# Side-chain replacements in a nanobody against a Collinsella DUF1667 protein

A loop methionine marks the binding site on the target, a DUF1667 domain-containing protein from Collinsella. The site also includes other nonpolar loop residues and helical arginines. All structures here are modeled, so every effect on binding should be read as a prediction rather than a measurement.

Target sequence: MSNCTVKDFYCTVCPSECHLTVTLDETGSVVSVAGNSCPRGERFGRQEATCPMRVLASTVRLEGAHTGEPLIPVRTREAIPLSLQAQAMDAIRKARVTAPVKMGDIVLANICDTGVDVVASCSAR

Starting nanobody (VHH) sequence: QLQLVESGGGLVQAGGSMRLSCAASRNIIIFEVGWHRQAPGKQRELVAKIIIDNIEYADSVKGRFTISRDNTKNTVYLQMNSLKVEDTAVYYCAAENLVRGEDYWGQGTQVTVSS

Numbering is sequential along each chain and follows no antibody scheme. All replacements are in the binder, and each variant is built on and compared with the best design so far.

## Asn27→Leu/Ile52→Val/Leu98→Ser

In CDR1, Asn27 hydrogen-bonds to the backbone of target Asp113. Ile52 in CDR2 rests on target Cys51 and Pro81, and Leu98 in CDR3 lies against target Arg43, Phe44 and Gln47.

The variant scores below the starting design and yields no reliable pose. Losing a hydrogen-bonding amide and shrinking two nonpolar side chains could each contribute.

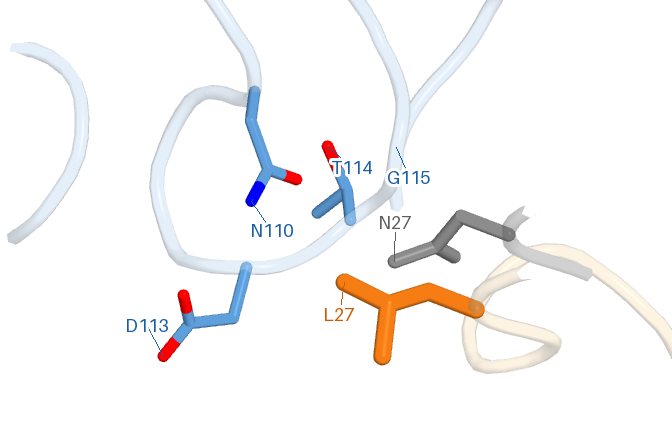
Asn27→Leu near target Asp113, Thr114 and Gly115, with the old side chain gray, the new one orange and target residues blue. Dashes in these pictures mark polar contacts in a single prediction; the description keeps to bonds found in a majority of the models.

## Glu56→Asp/Arg100→Lys

Binder Glu56 forms a salt bridge with target Arg46, while Arg100 only grazes target Glu78.

The pair is predicted to destabilize the complex. The binding geometry is uncertain, but both replacements keep their charge and shorten the side chain, so reach may matter.

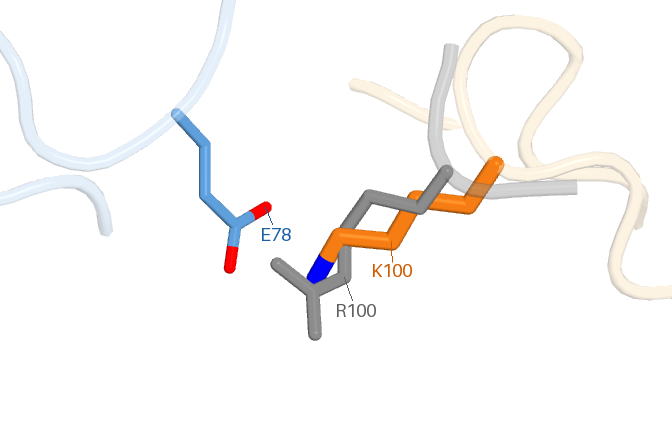
Arg100→Lys beside target Glu78.

## Ile30→Ala/Arg100→Val

Binder Ile30 sits against target Met53 and Val116, and Arg100 lies at the edge of target Glu78.

Predicted binding is weaker, with no dependable placement of the binder. Alanine may leave the nonpolar patch underfilled, and valine removes a charge near an acidic residue.

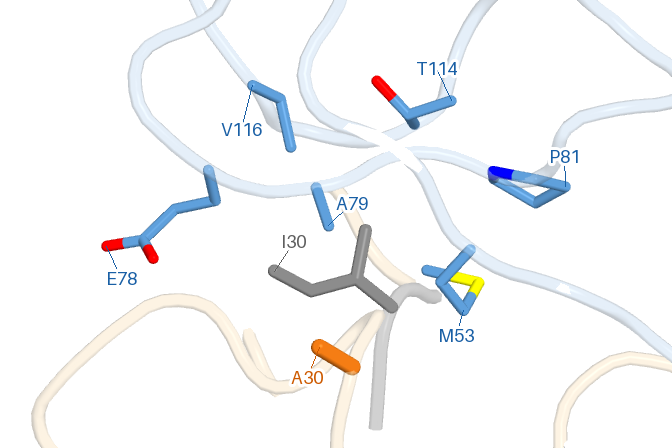
Ile30→Ala among target Met53, Pro81 and Val116.

## Ile29→Arg/Phe31→Tyr/Leu98→Pro

Binder Ile29 touches target Thr114, Phe31 has no consistent partner, and Leu98 covers the target helix around Phe44.

The variant scores about level with the starting design and is not kept. Arg29 retains target Thr114 and hydrogen-bonds to the backbone of target Cys112, while Tyr31 stays unengaged. Pro98 meets target Gln47 and Met53, and binder Ile30 gains target Pro81. These additions may offset the reduced contact with the helix.

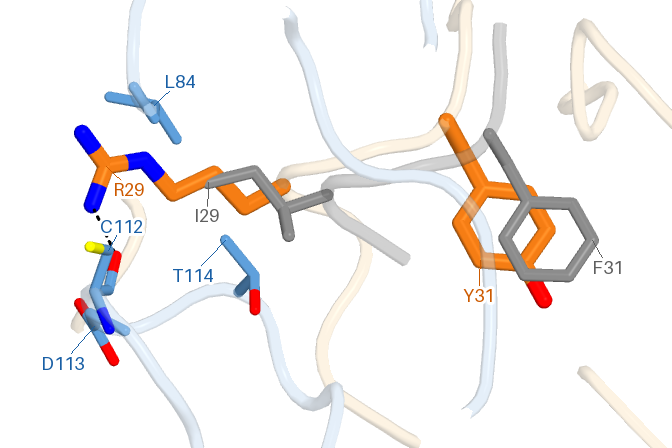
Ile29→Arg/Phe31→Tyr with target Leu84, Cys112 and Thr114.

## Asn27→Asp/Ile29→Pro

Binder Asn27 and Ile29 together contact the target loop from Asp113 to Gly115.

This variant is predicted to bind more weakly, and its pose is unresolved. Aspartate cannot donate a side-chain hydrogen bond and may be repelled by target Asp113, while proline could distort CDR1.

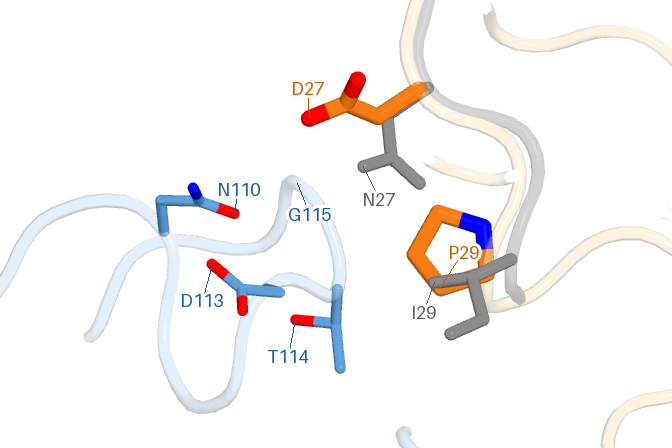
Asn27→Asp/Ile29→Pro laid onto the earlier design's pose, beside target Asp113, Thr114 and Gly115.

## Ile29→Ser/Ile51→Tyr/Glu96→Phe

Binder Ile29 leans on target Thr114 and Ile51 on target Cys51, while Glu96 forms a salt bridge with target Arg43.

The result falls far below the starting design, with no trustworthy pose. Removing the charge partner of target Arg43 is one plausible cause, though the other replacements may share the cost.

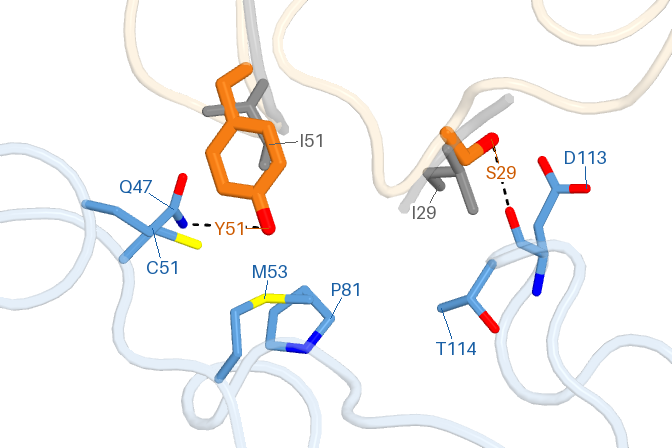
Ile51→Tyr/Ile29→Ser with target Gln47, Cys51 and Thr114.

## Ile29→Leu/Asn97→His/Asp103→Glu

Binder Ile29 contacts target Thr114, Asn97 brushes target Glu78, and Asp103 makes no lasting contact.

Together the replacements are predicted to destabilize the complex. No clear pose emerges, and the sparse original contacts do not explain the loss.

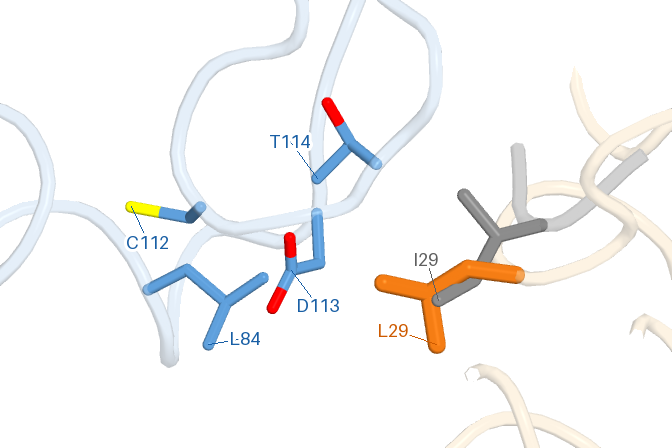
Ile29→Leu near target Cys112, Asp113 and Thr114.

## Ile51→Leu/Val99→Lys

Binder Ile51 touches target Cys51, and Val99 lies over target Met53 and Ala79.

The variant is predicted to bind more tightly and becomes the best design so far. Leu51 reaches target Gln47 as well as Cys51. Lys99 stays against target Met53 and hydrogen-bonds to its backbone, although it approaches the like charge of target Arg54. Elsewhere, binder Leu98 gains a backbone hydrogen bond to target Arg40, and Arg100 bonds to the backbone of target Arg77. The wider network probably outweighs the repulsion, but neither replacement can be credited alone.

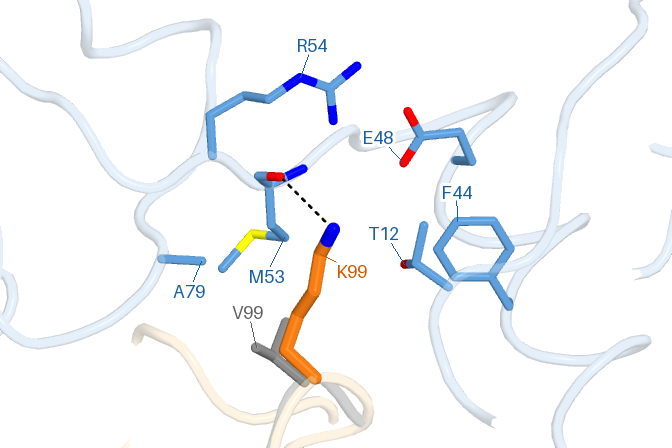
Val99→Lys among target Met53, Arg54 and Ala79.

## Asn27→Tyr/Leu51→Phe/Arg100→Ser

Binder Asn27 bonds to the backbone of target Asp113, and Leu51 spans target Gln47 and Cys51. Arg100 now holds the backbone of target Arg77 and forms a salt bridge with target Glu78.

This combination scores below the best design so far. The binder shifts: Tyr27 moves to target Glu78, Phe51 adds target Met53, and Ser100 has no stable partner. Some contacts form elsewhere, but binder Ile30 leaves target Met53 and Val116. Losing the polar anchors at positions 27 and 100 may allow the slip.

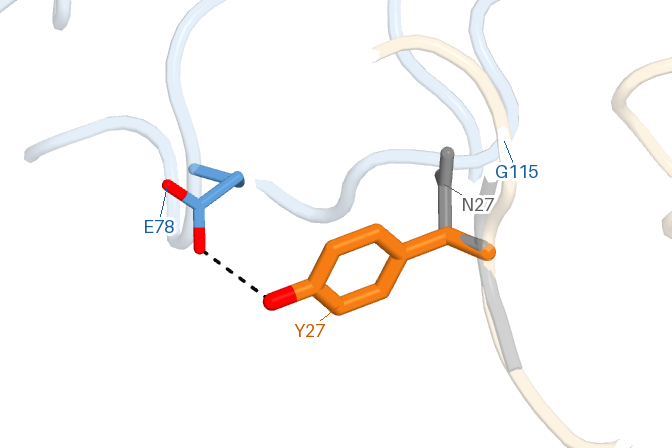
Asn27→Tyr with target Glu78 and Gly115, the old binder laid onto the new pose.

## Asn27→Gln/Ile30→Thr/Asn54→Ile

Binder Asn27 engages the backbone of target Asp113, Ile30 nestles among target Met53, Glu78 and Val116, and Asn54 touches target Thr50.

Much weaker binding is predicted, and the arrangement of the complex is uncertain. Glutamine may be too long for the original hydrogen bond, and threonine too small and polar for its patch.

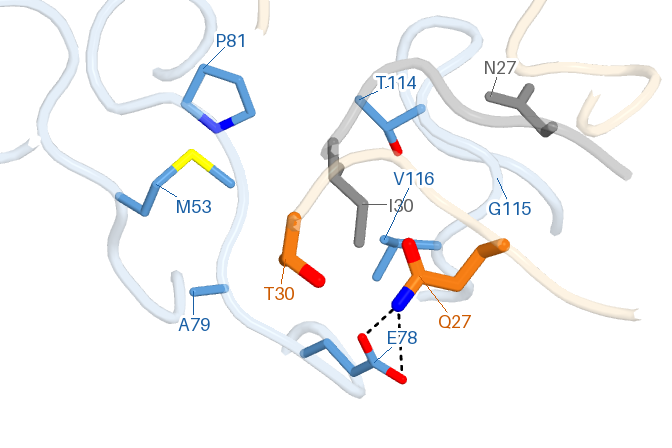
Ile30→Thr/Asn27→Gln near target Met53, Gly115 and Val116.

## Glu96→Asp/Leu98→Tyr/Lys99→Arg

Binder Glu96 pairs with target Arg43, Leu98 fits among target Val13, Arg43, Phe44 and Gln47, and Lys99 bonds to the backbone of target Met53.

These replacements are predicted to destabilize the complex strongly. Asp96 loses the salt bridge, and Tyr98 retains only target Arg43 and the backbone bond to target Arg40. Arg99 keeps the lysine's contacts and adds a salt bridge with target Glu48. That gain apparently cannot make up for a shorter acid and a poorly fitting ring.

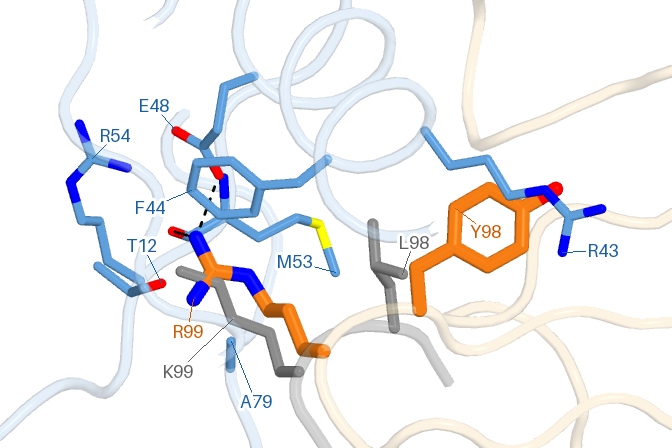
Lys99→Arg/Leu98→Tyr with target Arg43, Phe44, Glu48 and Met53.

## Asn27→Leu/Lys99→Asn

Binder Asn27 and Lys99 hydrogen-bond to the target backbone at Asp113 and Met53, respectively.

The variant scores far below the best design so far and cannot be placed reliably. Leucine has no side-chain donor, and asparagine may fall short of the contacts that lysine makes.

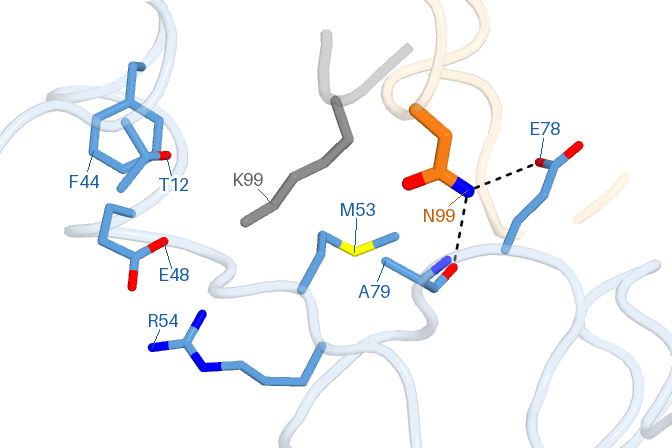
Lys99→Asn near target Glu48, Met53 and Arg54.

## Ile29→Leu/Leu51→Phe

Binder Ile29 rests on target Thr114, and Leu51 on target Gln47 and Cys51.

Predicted binding is essentially unchanged, so neither replacement is carried forward. Both new residues preserve these contacts, and Phe51 adds target Met53. Binder Asn54 gains a hydrogen bond to target Thr50 and Lys99 a salt bridge with target Glu48, while Glu96 loses its packing against target Arg43. Both edited positions seem to accept some variation in nonpolar shape.

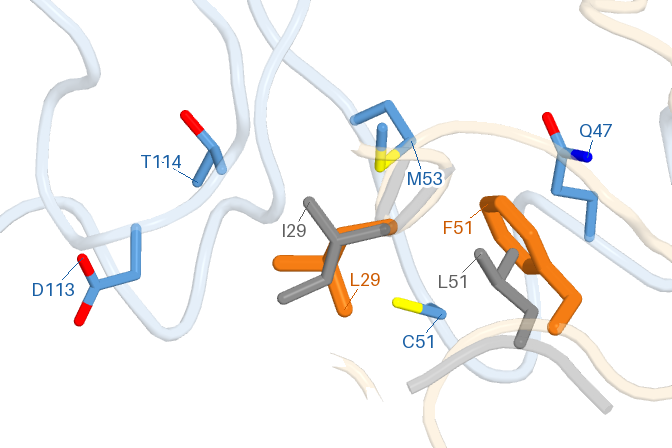
Leu51→Phe/Ile29→Leu with target Gln47, Cys51, Met53 and Thr114.

## Leu98→Pro/Arg100→Lys

Binder Leu98 covers the patch around target Phe44 and makes a backbone hydrogen bond to target Arg40. Arg100 engages target Arg77 and Glu78.

The variant is predicted to bind far more weakly, with no credible pose. Proline lacks a backbone NH, and lysine cannot reproduce arginine's hydrogen-bonding pattern. Because Pro98 appears in an earlier neutral variant, the cost may come from Lys100 or depend on the surrounding residues.

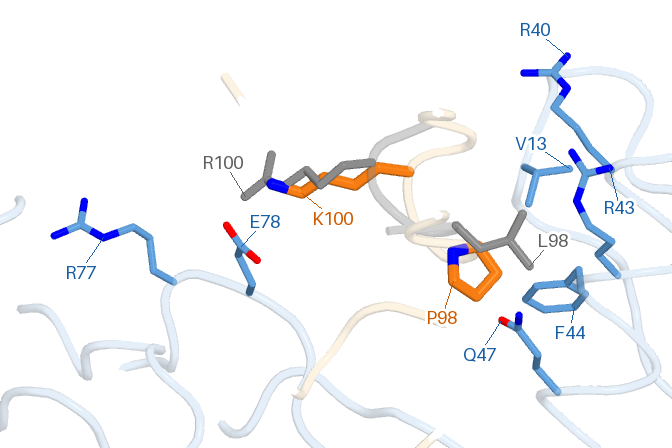
Leu98→Pro/Arg100→Lys with target Arg40, Phe44, Arg77 and Glu78.

## Ile52→Met/Lys99→Pro

Binder Ile52 contacts target Cys51 and Pro81. Lys99 bonds to the backbone of target Met53, close to the positive charge of target Arg54.

The pair is predicted to stabilize the complex, and both are carried forward. Met52 keeps the old contacts and extends to target Leu84, while Pro99 gives up the hydrogen bond and lies on target Met53 and Ala79. Longer nonpolar reach, relief of repulsion and a stiffer CDR3 may each help.

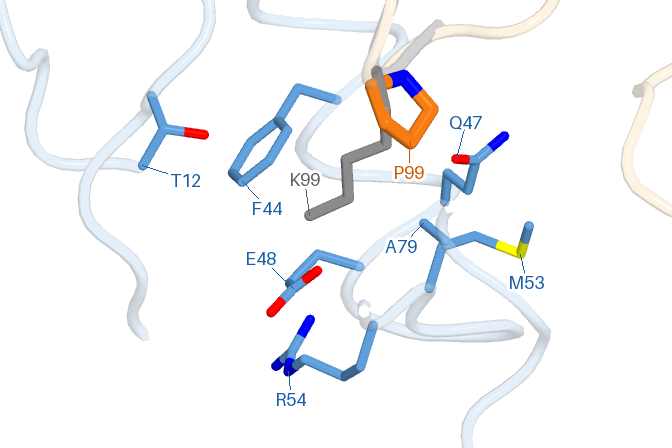
Lys99→Pro among target Met53, Arg54 and Ala79.

## Leu51→Thr/Glu56→Tyr

Binder Leu51 lies across target Gln47 and Cys51, and Glu56 pairs with target Arg46.

This variant scores far below the best design so far. In a shifted pose, Thr51 keeps only target Cys51, and Tyr56 meets target Ser29. Binder Leu98 trades target Arg43 for Met53, while Ile30 loses target Ile80 and Met52 loses target Cys51. The missing salt bridge and smaller side chain at position 51 probably unsettle the wider interface.

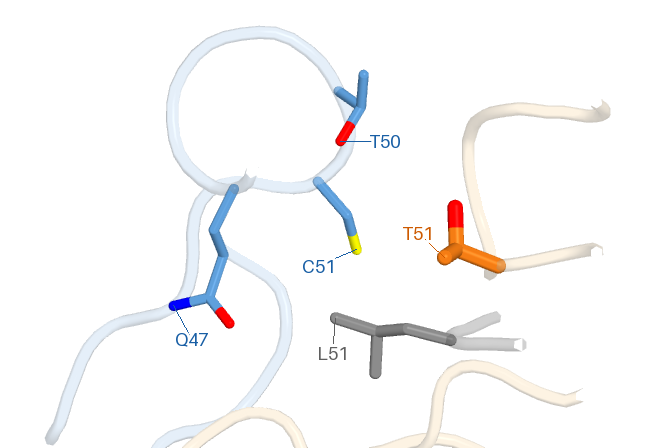
Leu51→Thr beside target Gln47, Thr50 and Cys51.

## Ile29→Val/Asn54→Trp/Asn97→Tyr

Binder Ile29 touches target Thr114, Asn54 rests on target Thr50 and bonds to its backbone, and Asn97 scarcely reaches target Glu78.

Tighter binding is predicted, and all three replacements are kept. Val29 preserves its contact, and Trp54 maintains the asparagine's interactions while adding target Cys51. Tyr97 lies against target Met53 and hydrogen-bonds to the backbone of target Ala79. Binder Ile30 exchanges target Met53 and Glu78 for Thr114. The aromatic residues plausibly help by combining broad surfaces with hydrogen bonds, though neither is tested alone.

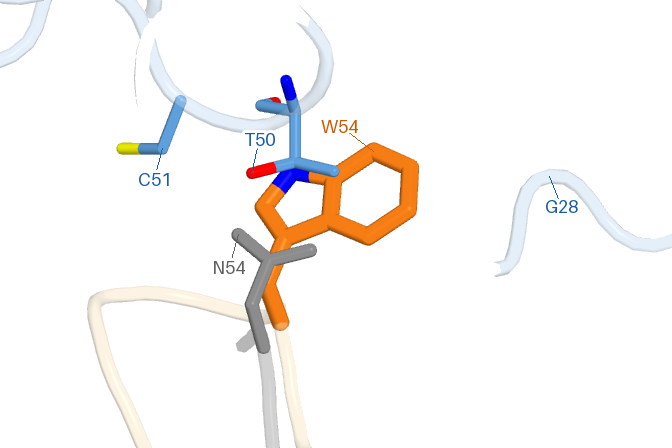
Asn54→Trp near target Gly28, Thr50 and Cys51.

## Ile29→Val/Ile51→Leu/Ile52→Met/Asn54→Trp/Asn97→Tyr/Val99→Pro

The best design overall carries these six replacements. It scores far above the starting design, and its interface is modeled with confidence.

Final sequence: QLQLVESGGGLVQAGGSMRLSCAASRNIVIFEVGWHRQAPGKQRELVAKILMDWIEYADSVKGRFTISRDNTKNTVYLQMNSLKVEDTAVYYCAAEYLPRGEDYWGQGTQVTVSS

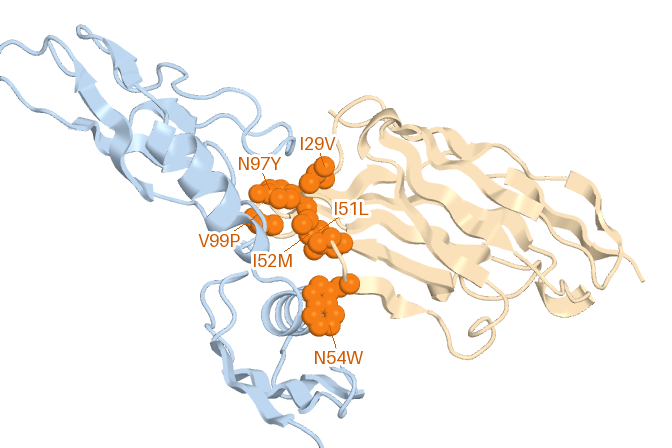
The final complex, with the target pale blue, the binder pale orange and side chains that differ from the start as orange spheres.

## What the target wants from a binder

The predictions favor nonpolar coverage around target Cys51 and Met53, supplied by binder Leu51, Met52 and Pro99, together with aromatics that also bond to the target backbone, Trp54 and Tyr97. Branched aliphatic residues suit the neighboring patches, with Leu98 at target Phe44 and Ile30 at target Val116. Binder position 29 appears more permissive.

They also favor polar anchors of suitable length: Asn27 for the backbone of target Asp113, Glu56 for target Arg46, Glu96 for target Arg43, and Arg100 for target Glu78. Every variant that alters one scores lower, although grouped replacements leave individual contributions uncertain. On this evidence, a design should avoid shortening or neutralizing the charged anchors, replacing Asn27, or putting small or polar side chains at binder positions 30, 51 and 98.